Interviewer: The target is a bacterial NTPase, or possibly one domain of it. The site spans several helices and neighbouring loops.

Target sequence: MGGNLLITGRPGVGKTTVLRKVADHFGSGAIGFLTEEIREQGKRVGFKVSTLDGREGLLAHVDVSSPYRVGRYGVLVSDFELVAVDPLFRQLNEARLVILDEIGKMELYSKKFVELIFTLLDHPIPLLASITERPHPLADAIKQRPDVELIAVSPSNRNHLPERLVGRLEKMLKV

Starting minibinder: SDDEEETARLQRYYARELGPEDAVVFVPELRAFLRLIARGRRLDRAAAFALLDLYNAWDARRR

Here is the predicted structure of the unmutated complex.
Amino acid sequence: MGGNLLITGRPGVGKTTVLRKVADHFGSGAIGFLTEEIREQGKRVGFKVSTLDGREGLLAHVDVSSPYRVGRYGVLVSDFELVAVDPLFRQLNEARLVILDEIGKMELYSKKFVELIFTLLDHPIPLLASITERPHPLADAIKQRPDVELIAVSPSNRNHLPERLVGRLEKMLKV
Amino acid sequence: SDDEEETARLQRYYARELGPEDAVVFVPELRAFLRLIARGRRLDRAAAFALLDLYNAWDARRR
């Protein structure tokens, strides 16, 4: 069975929390990144990427001037690539699994990230990633791959999903 | 027809992201592109980048 598990769902349903709990279980064996909101005085002003090995970078911000925009947020594609993408290419041969949050519109502006995604999908290393529910033709094509298992996160399953994903991933790692 | 129904479905789907007017034009172009790259082949990296470029050009029009 291919080792590509993708989770999807509405914004705020708990996808990042699910991925963080799985990442916490595997500790230093997991590489990848998570995306979090940046808030100022209770107002969302941007997004940061935090790598599992403790590095952070700005992904997008309302004050950023960029040709790459999602809503009112300018996307810092080069910063995302330097912080999150380039190191993953170098770390791949020594990692047990990869956890990505999110294969989404902001991240998909990075052609390096697109290259990384296809490298990981074709690689024997287990991949766990969130993927956008928003209409996006490349994201939708990835969801259609026969070697991808797509799991919808909902309020009814989100509390049990980390344990299930850990079990699935541990099974993949035993072989 | 099934082709017209699929186009209409995708137009409603992409209208959520691009707005209804752009989705009407984008979806036929997307479908033509996907038919071209799907003839006897799966989506490879080069086709994925071309698909991304197509979409990003349409997405930029919303600004």

How should we read the trials?

Designer: Structures and binding effects alike are computed, not measured, and may be mistaken. Each trial alters the template, the best design so far, and is compared with it.

Interviewer: What does Y55Q do, in the binder's third helix?

Designer: It is predicted to impair binding severely. Glutamine still touches target His136 and Pro137, but may cover them less well than an aromatic ring. Nearby, binder Asn56 and Asp59 lose contact with target Tyr109.

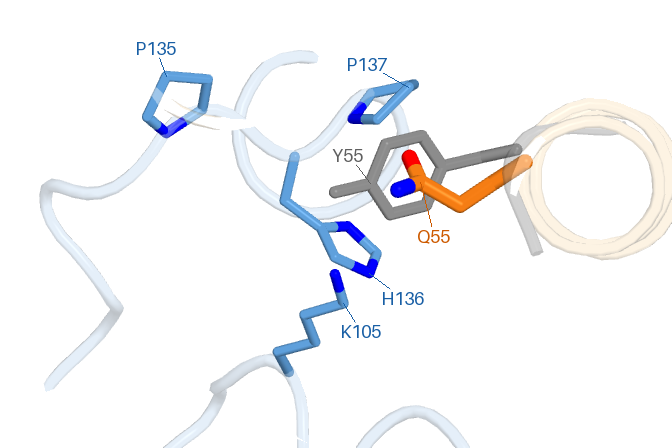
Y55Q near target His136 and Pro137, with the old side chain gray, the new one orange and target residues blue. In every panel, a dashed line is a polar contact in that particular model; the text follows the consensus of the predictions, so the two can differ.

Interviewer: And L51H, one turn earlier?

Designer: That is expected to hurt badly. Leucine rests against target Pro137, whereas the more polar histidine finds no lasting partner, suggesting that this spot suits a nonpolar side chain.

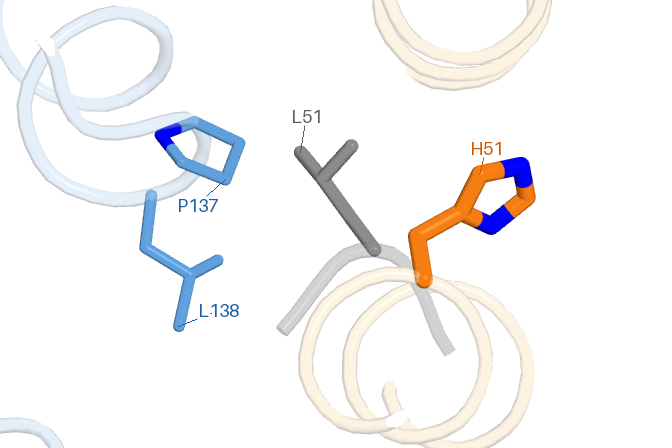
L51H near target Pro137 and Leu138.

Interviewer: What about F49W, on the same helix?

Designer: It is predicted to be tolerated. Tryptophan keeps the contacts with target Lys111, Val114 and Glu115, so a larger ring seems to fit. Its added hydrogen bond to Glu115 brings no clear gain, and the template stays.

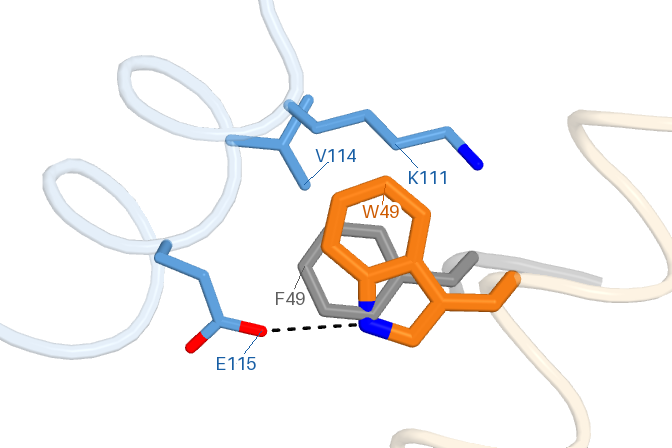
F49W beside target Lys111, Val114 and Glu115.

Interviewer: How does R45K fare, near that helix's start?

Designer: It matches the template in silico. Lysine retains the salt bridge to target Glu115 and the contact with Phe118. Arginine's hydrogen bond to target Thr119 disappears and looks dispensable.

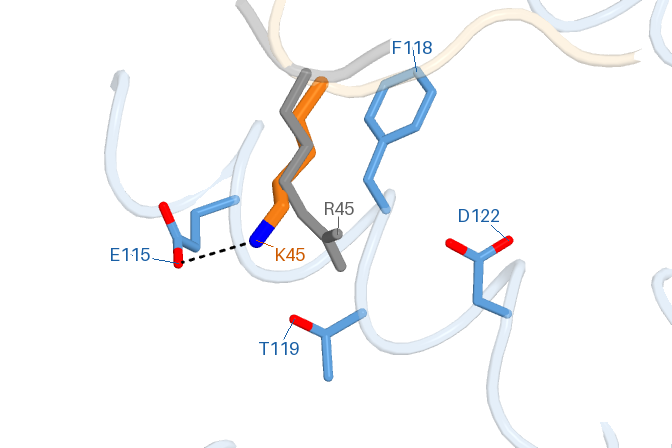
R45K near target Glu115, Phe118 and Thr119.

Interviewer: And R42D, in the preceding loop?

Designer: It underperforms in silico. Removing arginine's positive charge from beside target Arg145 sounds helpful, but aspartate makes no stable contact. Binder Arg16 and Arg63 also lose interactions, though the local chemistry doesn't explain the result.

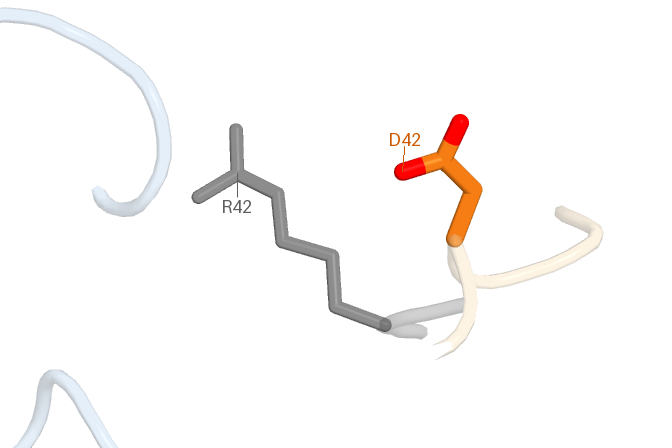
R42D, with the old binder overlaid on the new pose.

Interviewer: What happens with R62W+R63T, at the C-terminus?

Designer: The pair is predicted to be very damaging. Binder position 62 engages the target in neither form. Threonine gives up Arg63's contact with target Arg69 and its hydrogen bonds to Tyr109 and the Pro67 backbone. Either substitution could be responsible.

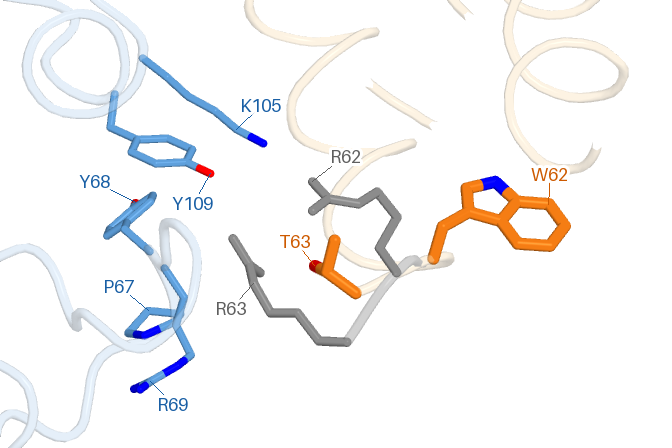
R62W+R63T near target Pro67, Arg69 and Tyr109.

Interviewer: And E17D+R45H?

Designer: This is expected to hurt. In the first helix, the shorter aspartate keeps a salt bridge to target Arg134 but loses the one to Lys105. Histidine retains target Phe118 while letting go of Glu115 and Thr119. The two effects can't be separated.

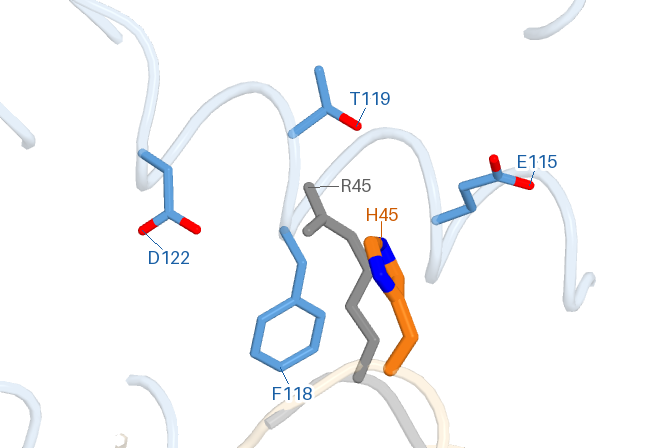
R45H near target Glu115, Phe118 and Thr119.

Interviewer: What of L43T+D59W?

Designer: Predicted binding hardly changes. The loop threonine still meets target Phe118 and adds a hydrogen bond to Arg145. Tryptophan trades aspartate's polar bonds with target Lys105 and Tyr109 for packing against Arg69 and Lys105. Gains and losses may cancel, and neither substitution is kept.

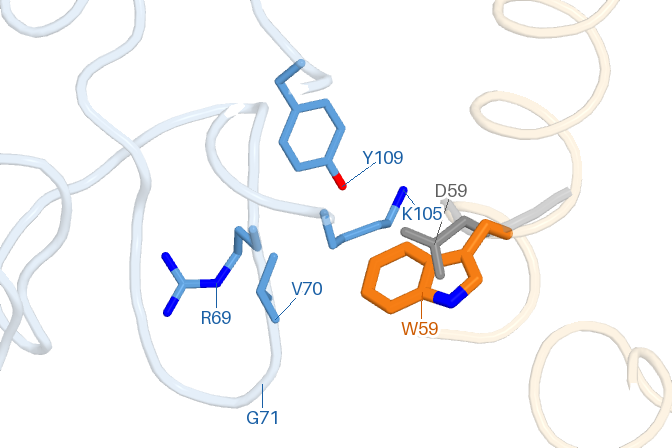
D59W near target Arg69, Lys105 and Tyr109.

Interviewer: How about R45F?

Designer: It is predicted to improve binding and becomes the template. Phenylalanine forfeits the salt bridge and hydrogen bond but lies against target Val114, Glu115 and Phe118. A ring plausibly suits this partly hydrophobic surface. Contacts also rearrange elsewhere, with binder Phe26 reaching target Pro137.

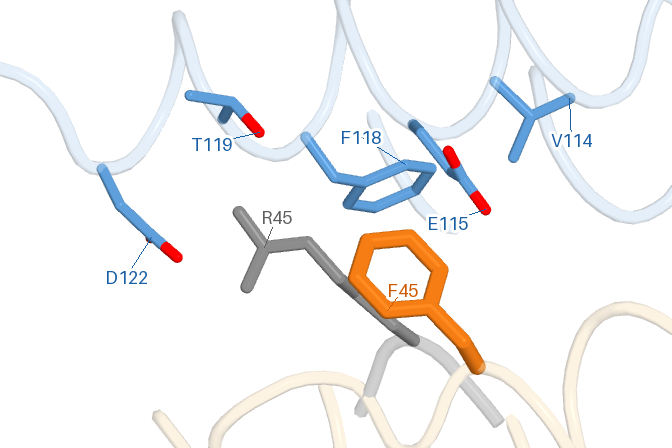
R45F beside target Val114, Glu115 and Phe118.

Interviewer: And S1N, at the N-terminus?

Designer: It underperforms by a wide margin in silico. Neither residue steadily touches the target. Binder Phe33, Leu34 and Ile37 lose contacts along the second helix, but why this substitution would cause that is unclear.

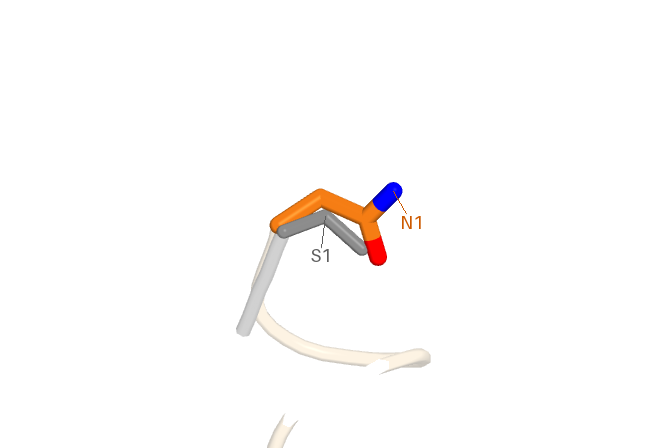
S1N, with the old binder overlaid on the new pose.

Interviewer: What does F26M+R63N do?

Designer: It is predicted to impair binding greatly. In the second helix, methionine loses the ring's contact with target Pro137, while asparagine loses the tail's hold on target Arg69. Aromatic rings often pack well against proline, but this pair doesn't isolate that effect.

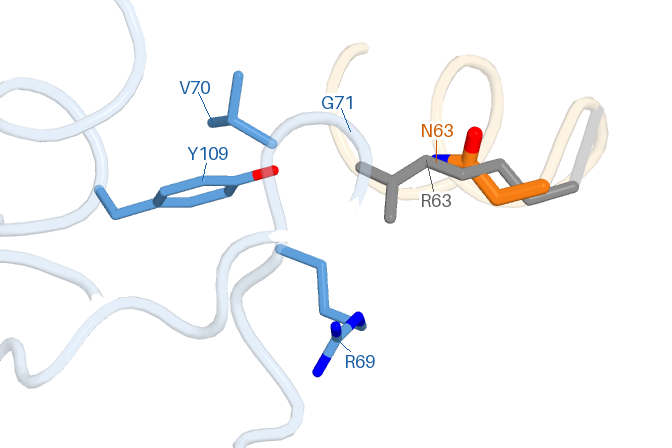
R63N near target Arg69 and Tyr109.

Interviewer: And Y13T+F49N?

Designer: Together they are expected to hurt severely. Threonine, in the first helix, still touches target Pro135 but loses tyrosine's hydrogen bonds to the Glu133 and Arg134 backbone. Asparagine keeps target Lys111 but leaves Val114 and Glu115. Both smaller side chains may lack the necessary reach.

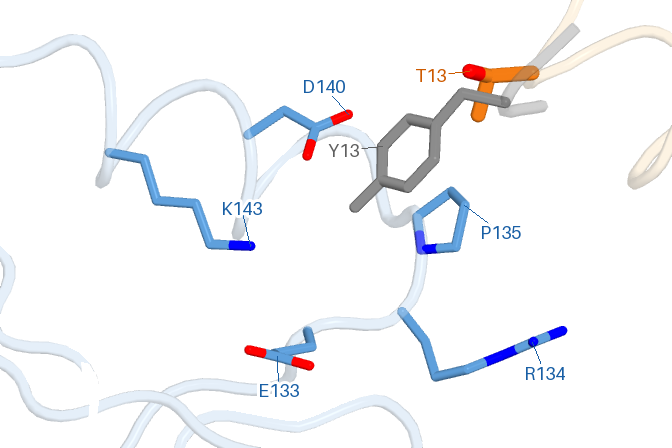
Y13T near target Glu133, Arg134 and Pro135.

Interviewer: What about I37Y+R63A?

Designer: That is predicted to be tolerated, leaving the template unchanged. Tyrosine, in the second helix, keeps target Ala141 and Arg145, exchanges Gln144 for Phe118, and hydrogen-bonds to Arg145. Alanine drops target Arg69. Either binder Arg63 matters little or the tyrosine compensates.

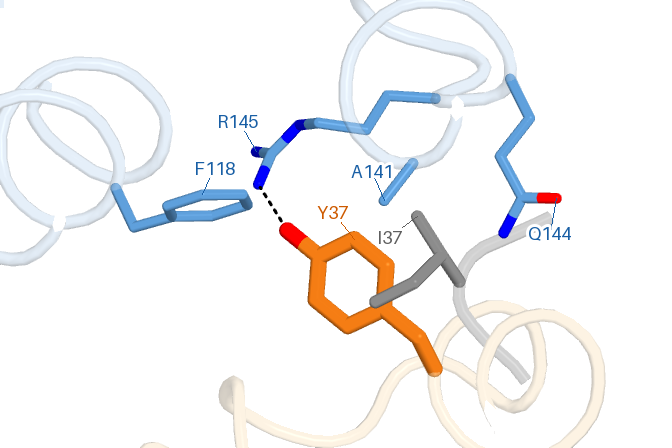
I37Y beside target Phe118, Ala141, Gln144 and Arg145.

Interviewer: And A46D, in the third helix?

Designer: It is neutral in silico and isn't carried forward. Neither side chain has a lasting target contact, which probably explains why the charge is accepted.

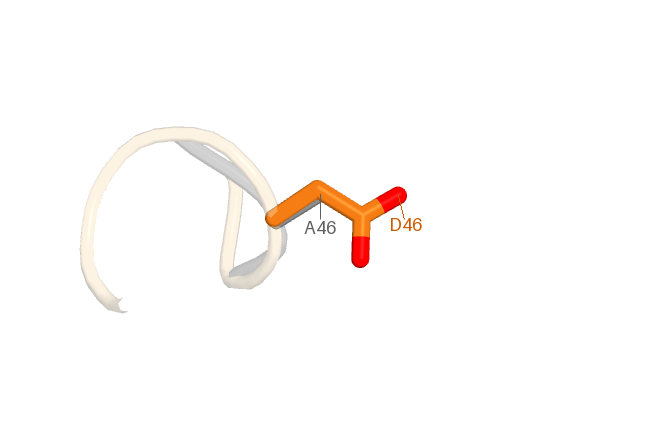
A46D, with no target residue close enough to show.

Interviewer: How does L34M do, in the second helix?

Designer: It is predicted to be damaging. Methionine meets the same target residues, Asp140, Ala141 and Gln144, so direct contacts don't explain it. Losses elsewhere, including binder Glu17's salt bridge to target Arg134, may contribute.

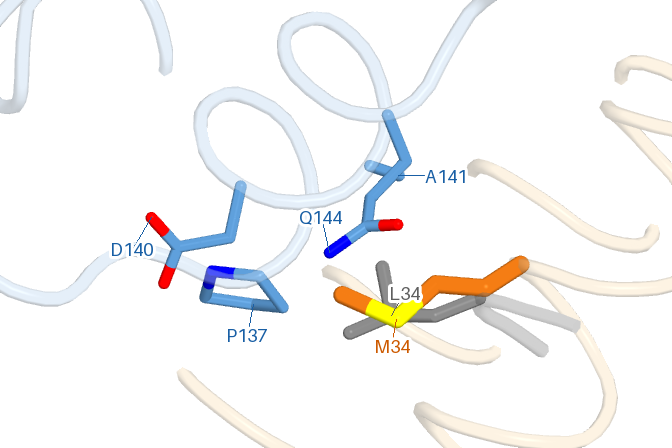
L34M beside target Asp140, Ala141 and Gln144.

Interviewer: And E29F+R39K, on that same helix?

Designer: The pair outperforms the template in silico and replaces it. Phenylalanine reaches target Pro137, where glutamate had no regular contact, while binder position 39 stays off the interface. The pose shifts: binder Leu18 and Phe26 gain target Pro135 as binder Tyr13 loses it. Extra nonpolar coverage is a plausible cause, though neither substitution is tested alone.

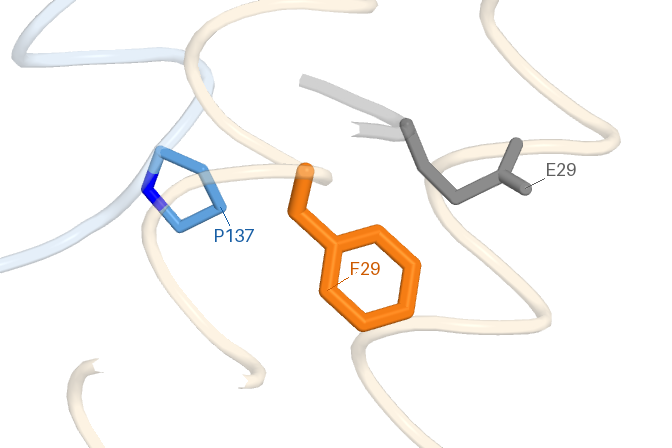
E29F near target Pro137, with the old binder overlaid on the new pose.

Interviewer: What happens with L34Q+F45R?

Designer: It is expected to hurt greatly. Glutamine keeps target Ala141 and replaces packing against Gln144 with a hydrogen bond. Arginine touches target Glu115 and Phe118, as phenylalanine does, without regaining its earlier salt bridge. Lost hydrophobicity at either position could be the cost.

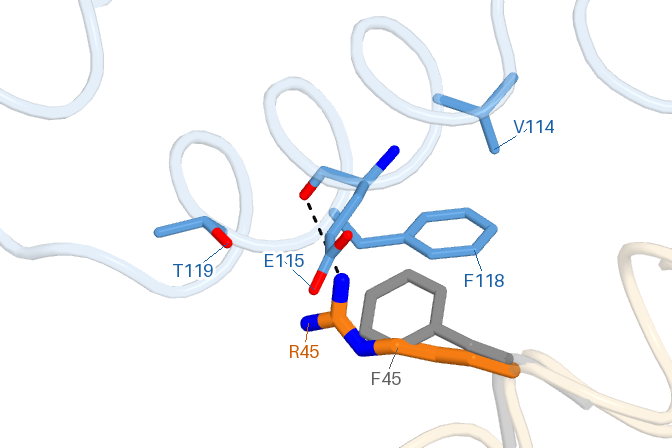
F45R near target Val114, Glu115 and Phe118.

Interviewer: Which design is best overall?

Designer: The one carrying E29F+R39K+R45F. It far outperforms the start in silico, and its interface is predicted with confidence.

Final sequence: SDDEEETARLQRYYARELGPEDAVVFVPFLRAFLRLIAKGRRLDFAAAFALLDLYNAWDARRR

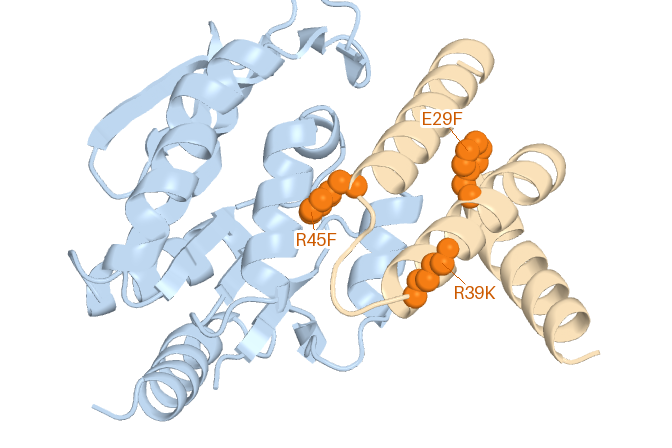
The final complex, with the target pale blue, the binder pale orange and the substituted side chains as orange spheres.

Interviewer: So what does this target want from a binder?

Designer: The predictions favor aromatic and other nonpolar side chains around target Pro135 and Pro137, supplied by binder Tyr14, Leu18, Phe26, Phe29, Leu30, Phe33 and Tyr55. They also favor rings at binder positions 45 and 49, along the target helix from Lys111 to Phe118, with binder Leu34 and Ile37 covering target Ala141. At the edge, binder Asp53 and Asp59 pair with target Lys111 and Lys105, although the latter bridge appears replaceable.

They argue against glutamine at binder position 55, histidine at 51, methionine at 34 and, less conclusively, shrinking the interface aromatics. Positions without steady contacts aren't automatically free to change, as S1N shows, and an added hydrogen bond or a removed charge repulsion doesn't guarantee better predicted binding.